The target is a DUF1905 domain-containing protein from Actinomycetes, possibly a single domain of it.

Target sequence: MEIEFSGELVEWRGPSPYHFVPLPPDEADLVDEVKADVVYWGVVPVRAWIGDTEFTTSMFPREDTWFLPVKDAVRRAEQLELGEVVPVRLQVGRD

Starting minibinder sequence: GISPATEKIMEALAKKAEELIEKIKAGEITYEEAVRELEREFEELAKGYPPSEINPEAIVLLLQSEDDILEKAAQ

Backbone model:
Amino acid sequence: MEIEFSGELVEWRGPSPYHFVPLPPDEADLVDEVKADVVYWGVVPVRAWIGDTEFTTSMFPREDTWFLPVKDAVRRAEQLELGEVVPVRLQVGRD
Amino acid sequence: GISPATEKIMEALAKKAEELIEKIKAGEITYEEAVRELEREFEELAKGYPPSEINPEAIVLLLQSEDDILEKAAQ
């Protein structure tokens, strides 16, 4: 399953900052519809594209949605800023 | 707190990441290869535990932190 959306880049503070894009409600509902086929140990593995950068990660449930991690390598490659609305293409599930 | 299963998985992943860092520094693997190997290691470790015993947020945060370290090692 592939989905496209735009979401806000947010930060969680810790020993170092973590960055995420929470899925909008409609897209979270789409993931919920297929999660039984793709969920592994409570996360949804994905392949993601932001701009020209392709990466893999796993989304986890939080705040009634799925949080897409945006690792520092991706954030720097696409020059993403906190609060920026980020266009994302996801392929849900493992290859 | 963090469950014992999550702690054991996190410890094993951190140890695997240390190995991968050394391989990157030695030029034996790329950053992208190391990330894939670390993800595969988690998948194998998770098979040993019921999903209800694993804290997914803690694991994803650890994997993201180790990814950052692997990238720096490759620079």
């Amino acid at each position: 399953m592939e989905i496209e959306f735009s979401g806000e880049l947010v930060e969680w503070r810790g020993p170092s900052p973590y960055h995420f894009v929470p899925l909008p409600p409609d897209e979270a509902d789409l993931v919920d519809e297929v999660k039984a086929d793709v969920v592994y140990w409570g996360v949804v593995p994905v392949r993601a594209w932001i701009g020209d950068t392709e990466f893999t990660t796993s989304m986890f449930p939080r705040e009634d949605t799925w949080f897409l991690p945006v690792k520092d390598a991706v954030r720097r490659a696409e020059q993403l800023e906190l609060g920026e609305v980020v266009p994302v293409r996801l392929q849900v599930g493992r290859d | 707190g963090i469950s014992p299963a999550t702690e054991k998985i996190m410890e094993a992943l951190a140890k695997k990441a240390e190995e991968l860092i050394e391989k990157i520094k030695a030029g034996e693997i790329t950053y992208e290869e190391a990330v894939r190997e670390l993800e595969r290691e988690f998948e194998e470790l998770a098979k040993g535990y019921p999903p209800s015993e694993i804290n997914p947020e803690a694991i994803v945060l650890l994997l993201q932190s180790e990814d950052d370290i692997l990238e720096k090692a490759a620079q």

All structures and binding effects described here are computed estimates that await experimental confirmation.

In the first step, R40E/F42M appears strongly beneficial to predicted binding. In the binder's second helix, Met42 takes over from Phe42 against target Trp41, while position 40 makes no steady contact before or after. Binder Leu61 also gains a contact with target Trp12. A flexible methionine may fit the indole ring better than a rigid phenyl group does, although the two substitutions cannot be separated here. This variant becomes the reference, the design on which further substitutions are made.

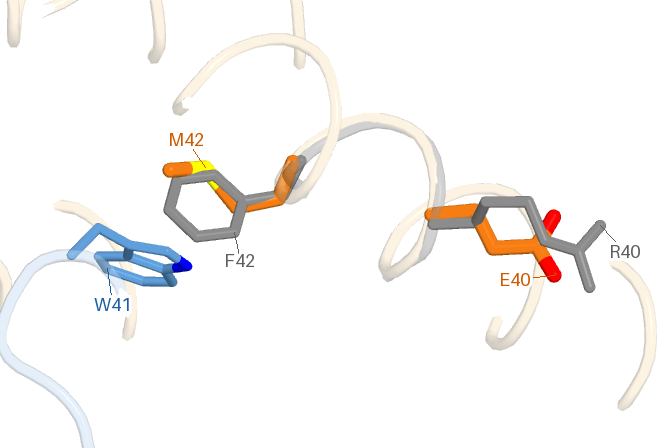
R40E/F42M near target Trp41, with old side chains in gray, new ones in orange and the target in blue. These views use one predicted model apiece and draw its polar contacts as dashes; the text counts only contacts that most of the models share.

Given A46H/L63E, the variant is expected to fall far short of the reference in binding. Binder Ala46 had rested against target Tyr40 and Trp41, whereas Leu63, in the binder's third helix, had no steady partner on the target. The variant cannot be placed reliably, so its contacts cannot show which substitution is responsible.

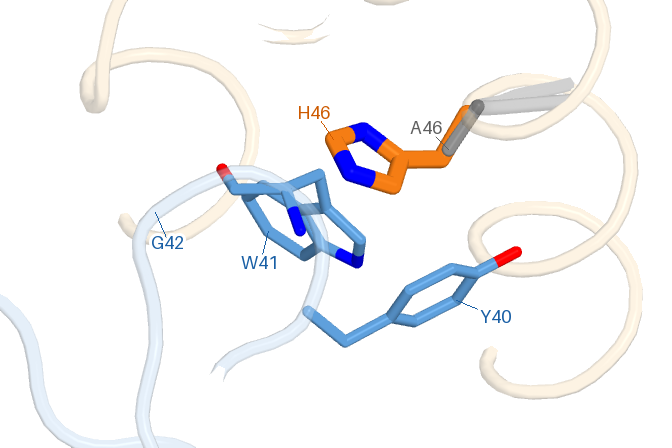
A46H laid onto the reference pose, beside target Tyr40, Trp41 and Gly42.

L63E alone also sends predicted affinity sharply down, again leaving the binding mode uncertain. It therefore suffices for a large loss without A46H. Since binder Leu63 had no steady target contact to lose, the cost may come from putting a charge in a hydrophobic environment.

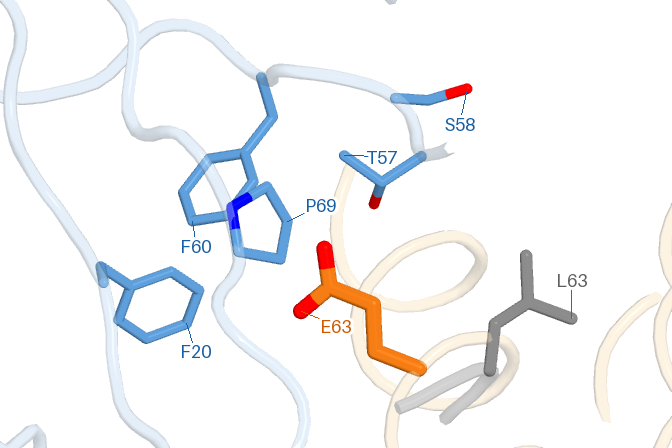
L63E laid onto the reference pose, near target Phe20, Phe60 and Pro69.

The S65M/E71D variant is predicted to bind much worse. In the reference, binder Ser65 hydrogen bonds to target Tyr18, and binder Glu71 touches target Ala73 and forms a salt bridge with Arg76. No dependable complex emerges, but methionine lacks the hydroxyl, and aspartate may be too short to reach the arginine.

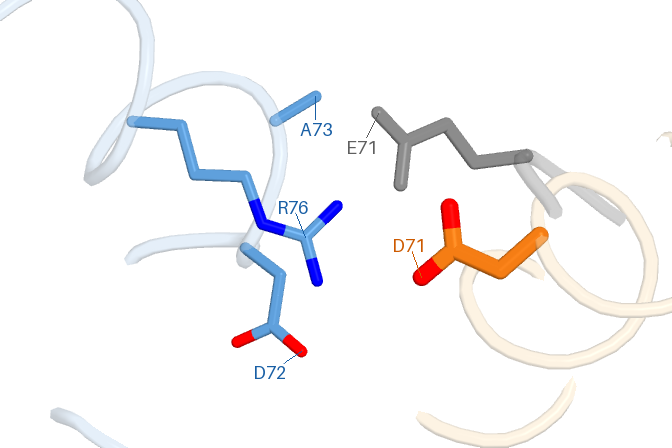
E71D with target Asp72, Ala73 and Arg76.

With E43L/L61M, the modelled binder grips the target far less well and has no clear placement. Binder Glu43 had lain against target Tyr40 and paired with Arg94, while binder Leu61 had met target Trp12, Tyr18 and Phe20. Leucine cannot keep the salt bridge, and methionine may fit the aromatic cluster less closely.

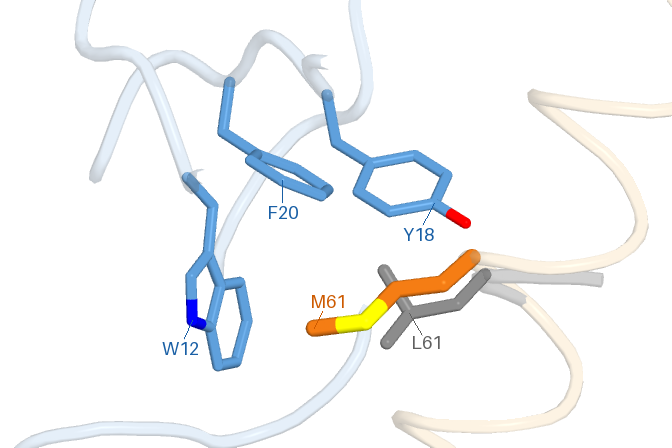
L61M with target Trp12, Tyr18 and Phe20.

The I59W variant's computed binding underperforms the reference by a wide margin. Binder Ile59, in the third helix, had been one of several side chains around target Trp41. The much larger tryptophan plausibly crowds that space, though the resulting complex is too uncertain to confirm a clash.

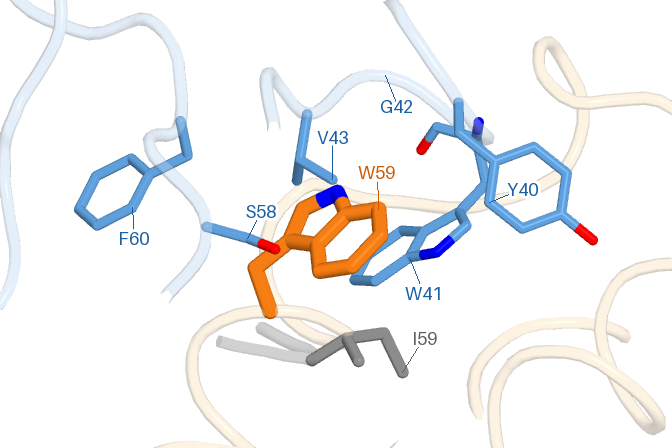
I59W laid onto the reference pose, near target Trp41, Val43 and Phe60.

A46H/Q64L appears beneficial to predicted binding. Binder His46 keeps the alanine's contacts with target Tyr40 and Trp41, now offering them a ring. Binder Gln64 had touched target Tyr18 and hydrogen bonded to the His19 backbone; leucine gives up that bond but meets target Tyr18, Phe20, Pro69 and Lys71. Elsewhere, binder Leu61 reaches target Arg13, and binder Asp68 gains contact with target Pro17 and a salt bridge to Arg76. Broader nonpolar packing may outweigh the lost bond, but the credit belongs to the pair, and both enter the reference.

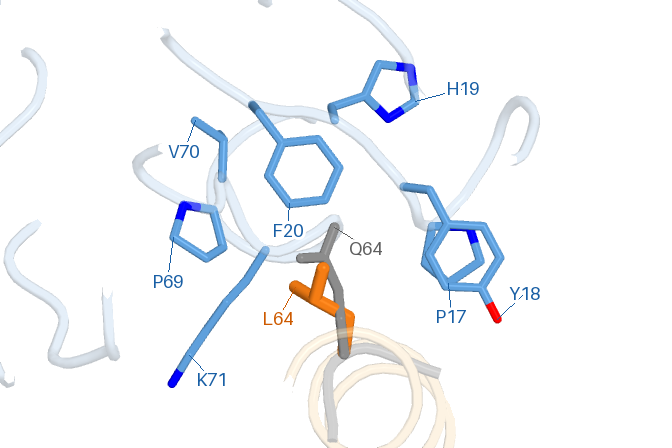
Q64L among target Tyr18, His19, Phe20, Pro69 and Lys71.

Given E57L, binding is expected to fall well below that of the reference. Binder Glu57 had lain along target Trp12 and Phe60 while forming a salt bridge with Arg62. Leucine could in principle supply the packing, so the absence of a convincing complex suggests that the carboxylate matters.

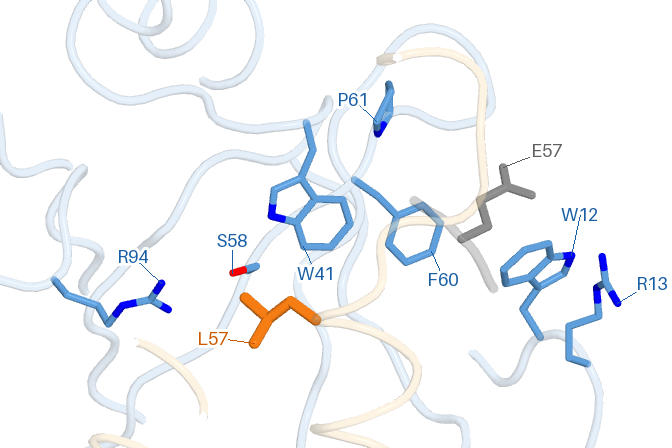
E57L laid onto the reference pose, near target Trp12, Arg13 and Phe60.

For S65I/E71W, predicted affinity is down. Binder Ile65 rests on target Tyr18, which the serine only grazes in the current reference. Binder Trp71 touches target Ala73 and Arg76 but cannot keep the glutamate's salt bridge. Farther away, binder Met42 and Ile59 lose target Trp41, and binder His46 loses target Tyr40. New contacts from binder Tyr31 and Pro56 to target Ala73 and Val43, respectively, apparently do not compensate.

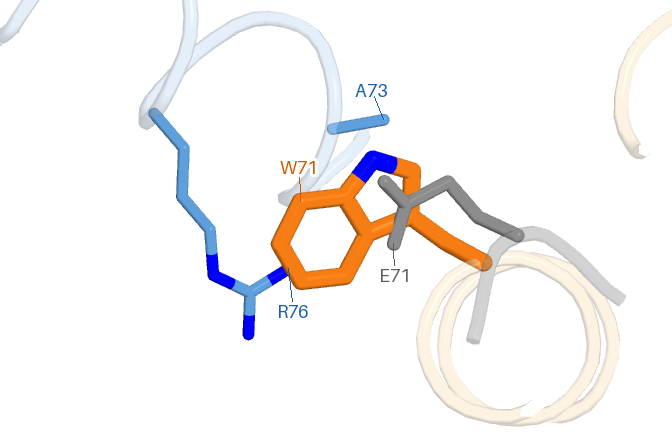
E71W with target Ala73 and Arg76.

The I9V variant is predicted to bind better. Ile9, in the binder's first helix, had no steady target contact, yet the smaller valine meets target Trp41. Binder Tyr49 now lies against Trp41 too and hydrogen bonds to it through its own backbone, while binder Pro56 eases away. Binder Met42 adds target Tyr40. Removing one carbon may let the binder settle more closely around the tryptophan, and I9V is carried forward into the reference.

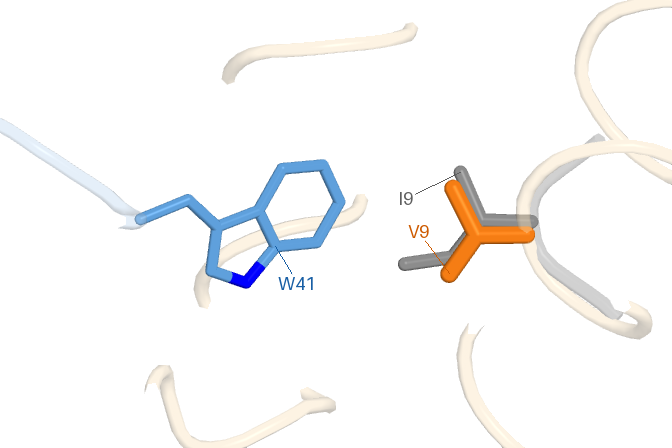
I9V beside target Trp41.

With M42F/H46A, which restores two starting residues, the binder's predicted grip is much weaker. Binder Met42 and His46 had each touched target Tyr40 and Trp41. Phe42 instead meets target Trp41 and Val43, while Ala46 keeps Trp41 and adds a backbone hydrogen bond to it. Neither reaches target Tyr40, and binder Asp68 loses target Pro17 and Arg76. Covering both aromatic residues may thus matter, although neither reversion is isolated.

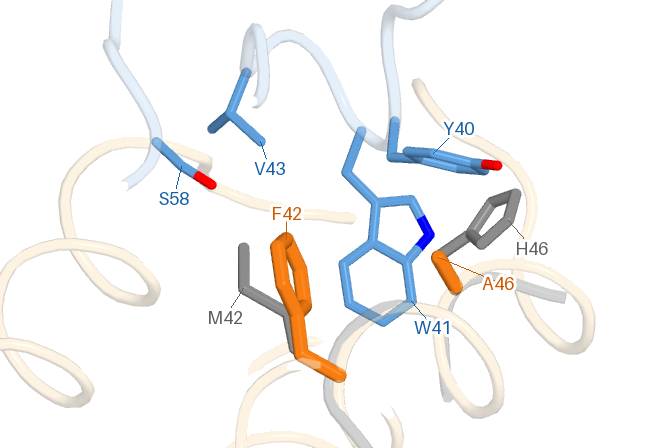
M42F/H46A with target Tyr40, Trp41 and Val43.

The K72R variant greatly underperforms the reference in computed binding. Neither lysine nor arginine at this position in the binder's third helix touches the target steadily. Binder Glu43, Leu61 and Leu64 lose contact with target Tyr40, Arg13 and Lys71, respectively, but local contacts do not explain why so conservative a substitution has this effect.

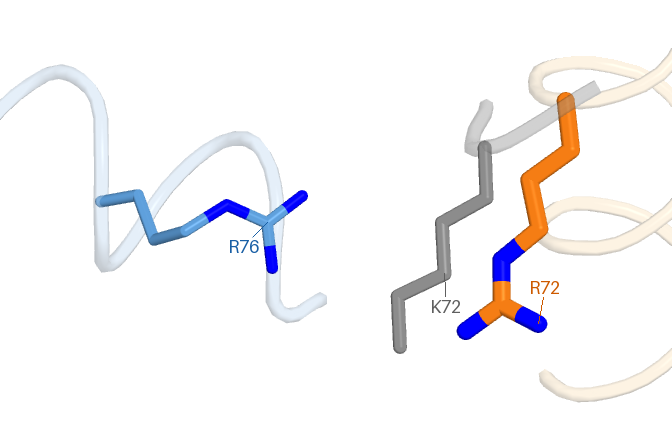
K72R near target Arg76.

E43D/I54Q appears highly detrimental to predicted binding, and no trustworthy pose results. Aspartate keeps the charge of binder Glu43 but shortens its reach toward target Tyr40 and Arg94. Glutamine puts a polar amide where Ile54, in a binder loop, had leaned on target Trp41. Either could account for the loss.

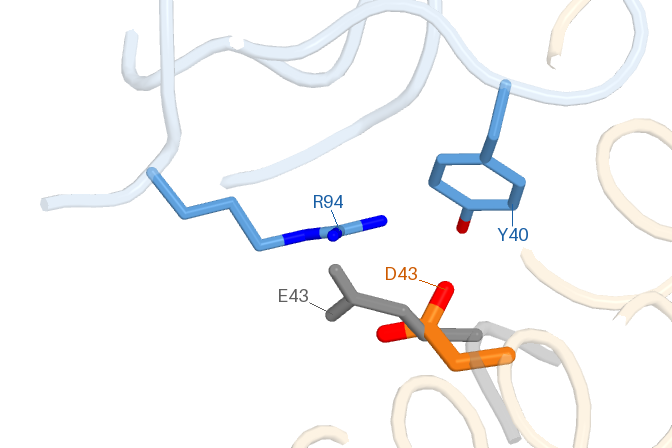
E43D laid onto the reference pose, with target Tyr40 and Arg94.

Given L64P/D67I, the variant is expected to trail the reference in binding by a long way. Binder Leu64 had covered the patch around target Phe20 and Pro69, and binder Asp67 had formed a salt bridge with target Lys71. Proline probably distorts the third helix and isoleucine removes the charge, though the new geometry remains unresolved.

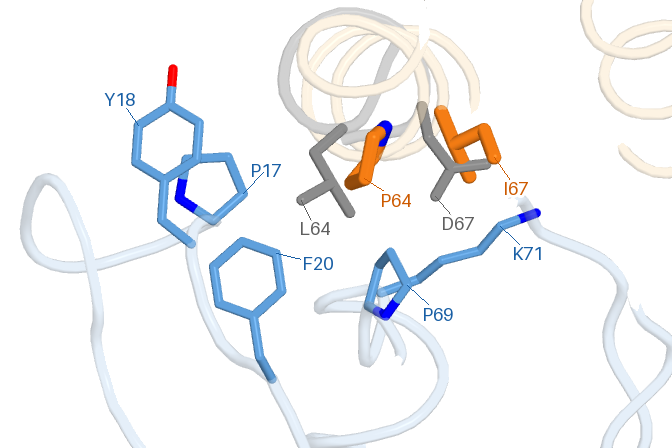
L64P/D67I laid onto the reference pose, near target Tyr18, Phe20, Pro69 and Lys71.

P56M lowers predicted affinity steeply. Binder Pro56 only brushes target Trp41 and Val43, and methionine engages both. However, the binder shifts: its Val9 leaves target Trp41, and its Glu39 loses a hydrogen bond to target Thr56 and packing against Arg94. The longer side chain seems to gain local contact by displacing other parts of the interface.

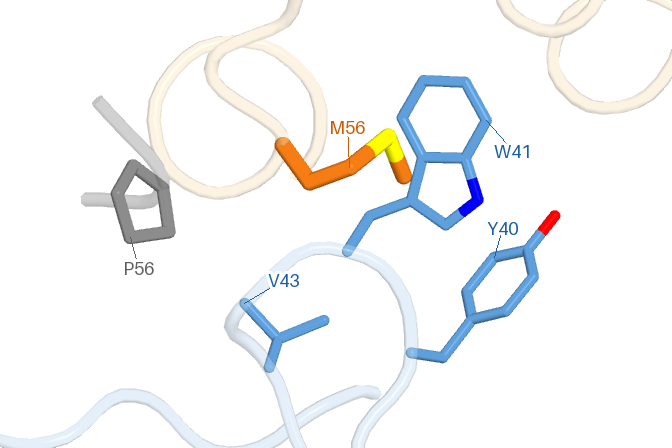
P56M with target Tyr40, Trp41 and Val43.

The E43K/L61I variant is predicted to bind far more weakly. Binder Lys43 still touches target Tyr40, but a like charge now replaces the salt-bridge partner of target Arg94. Binder Ile61 keeps target Tyr18 while losing Trp12 and Arg13, perhaps because it branches closer to the backbone than leucine. Binder Asp68 also parts from target Pro17 and Arg76.

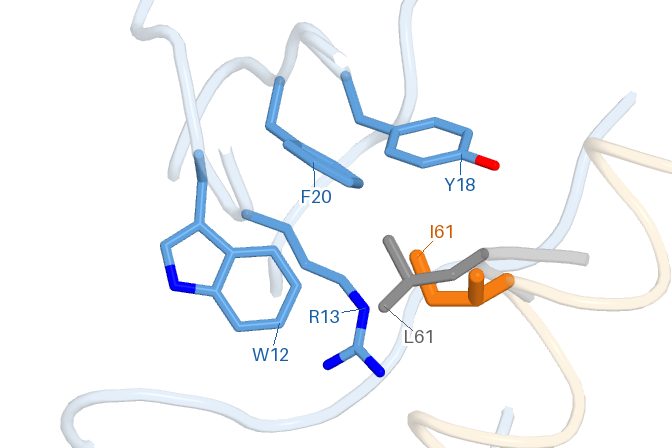
L61I with target Trp12, Arg13, Tyr18 and Phe20.

With P56D/E71R, the modelled hold on the target is much poorer, and the binder's placement is uncertain. Binder Asp56 would bring a charge near target Trp41 and Val43, which proline had skimmed. Binder Arg71 would face target Arg76, probably turning the glutamate's attraction into repulsion.

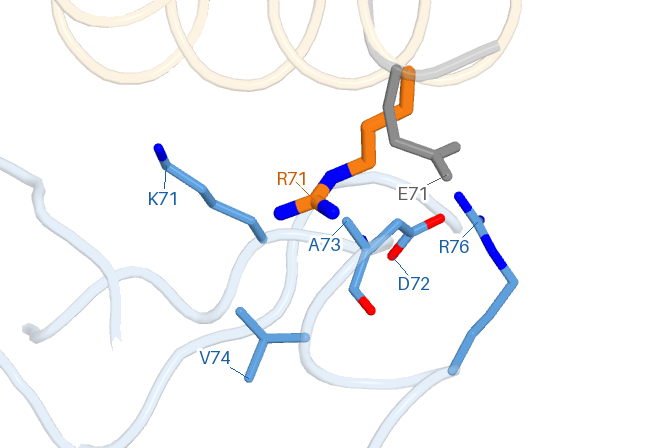
E71R laid onto the reference pose, near target Asp72, Ala73 and Arg76.

The I54G variant's computed binding lags far behind the reference, with no well-defined complex. Glycine removes the binder side chain that lay against target Trp41 and may also loosen the loop. Together with the earlier variant carrying glutamine here, this suggests a need for hydrophobic bulk.

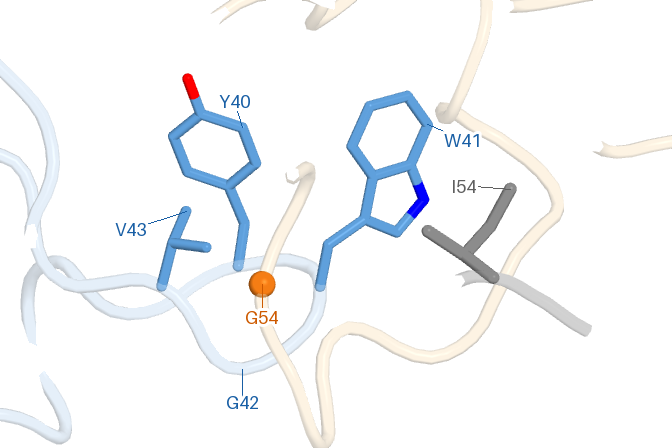
I54G laid onto the reference pose, near target Tyr40, Trp41 and Val43.

Y31H/D68M appears severely detrimental to predicted binding. Binder Tyr31 had only glancing contact with target Lys71 and Ala73. Binder Asp68 had touched target Pro17 and paired with Arg76, despite lying near the target's like-charged Asp72. Methionine would remove the salt bridge along with the repulsion, and histidine might disturb the binder's own packing, but without a reliable pose the cause remains open.

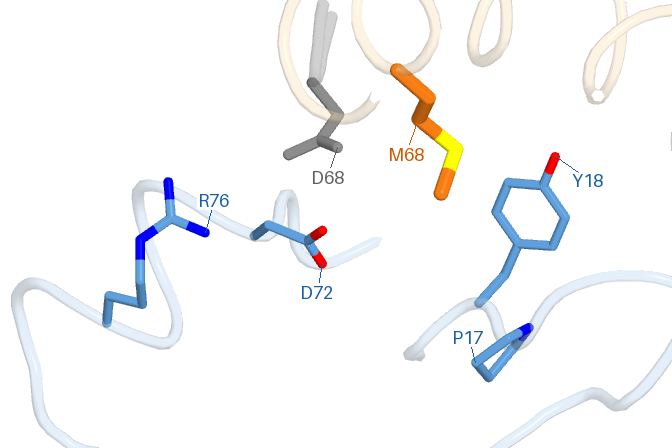
D68M with target Pro17, Tyr18, Asp72 and Arg76.

The best design overall carries I9V/R40E/F42M/A46H/Q64L. It is predicted to bind far better than the starting design, and its interface is modelled with confidence.

Final sequence: GISPATEKVMEALAKKAEELIEKIKAGEITYEEAVRELEEEMEELHKGYPPSEINPEAIVLLLLSEDDILEKAAQ

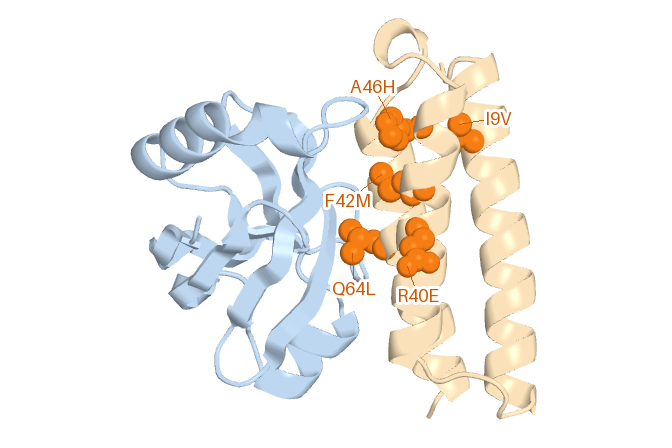
The final complex, with the target in pale blue, the binder in pale orange and side chains that differ from the start as orange spheres.

The predictions favor a binder that surrounds target Trp41 with closely fitted, mostly nonpolar side chains. Binder Val9, Met42, Leu45, His46, Tyr49, Pro51, Ile54 and Ile59 provide these, with Met42 and His46 also covering target Tyr40. Fit seems to count for more than size, since valine is preferred to isoleucine at binder position 9, while added bulk at 56 or 59 and glycine at 54 are all disfavored. A second target surface, comprising Trp12, Tyr18, Phe20, Phe60 and Pro69, is met by the binder's aliphatic Val60, Leu61 and Leu64, with binder Ser65 hydrogen bonding to target Tyr18.

Around these patches, the predictions favor acidic binder residues facing the target's basic ones: Glu39 and Glu43 toward Arg94, Glu57 toward Arg62, Asp67 toward Lys71, and Asp68 and Glu71 toward Arg76. Only Glu57 is tested alone; Glu39 is untested, and the others are changed alongside a second substitution. Within those limits, the models argue against shortening, neutralizing or reversing the tested acids, and probably against proline in the middle of the third helix. They also favor keeping binder Leu63 and Lys72, where glutamate and arginine, respectively, are costly even though neither original residue steadily touches the target.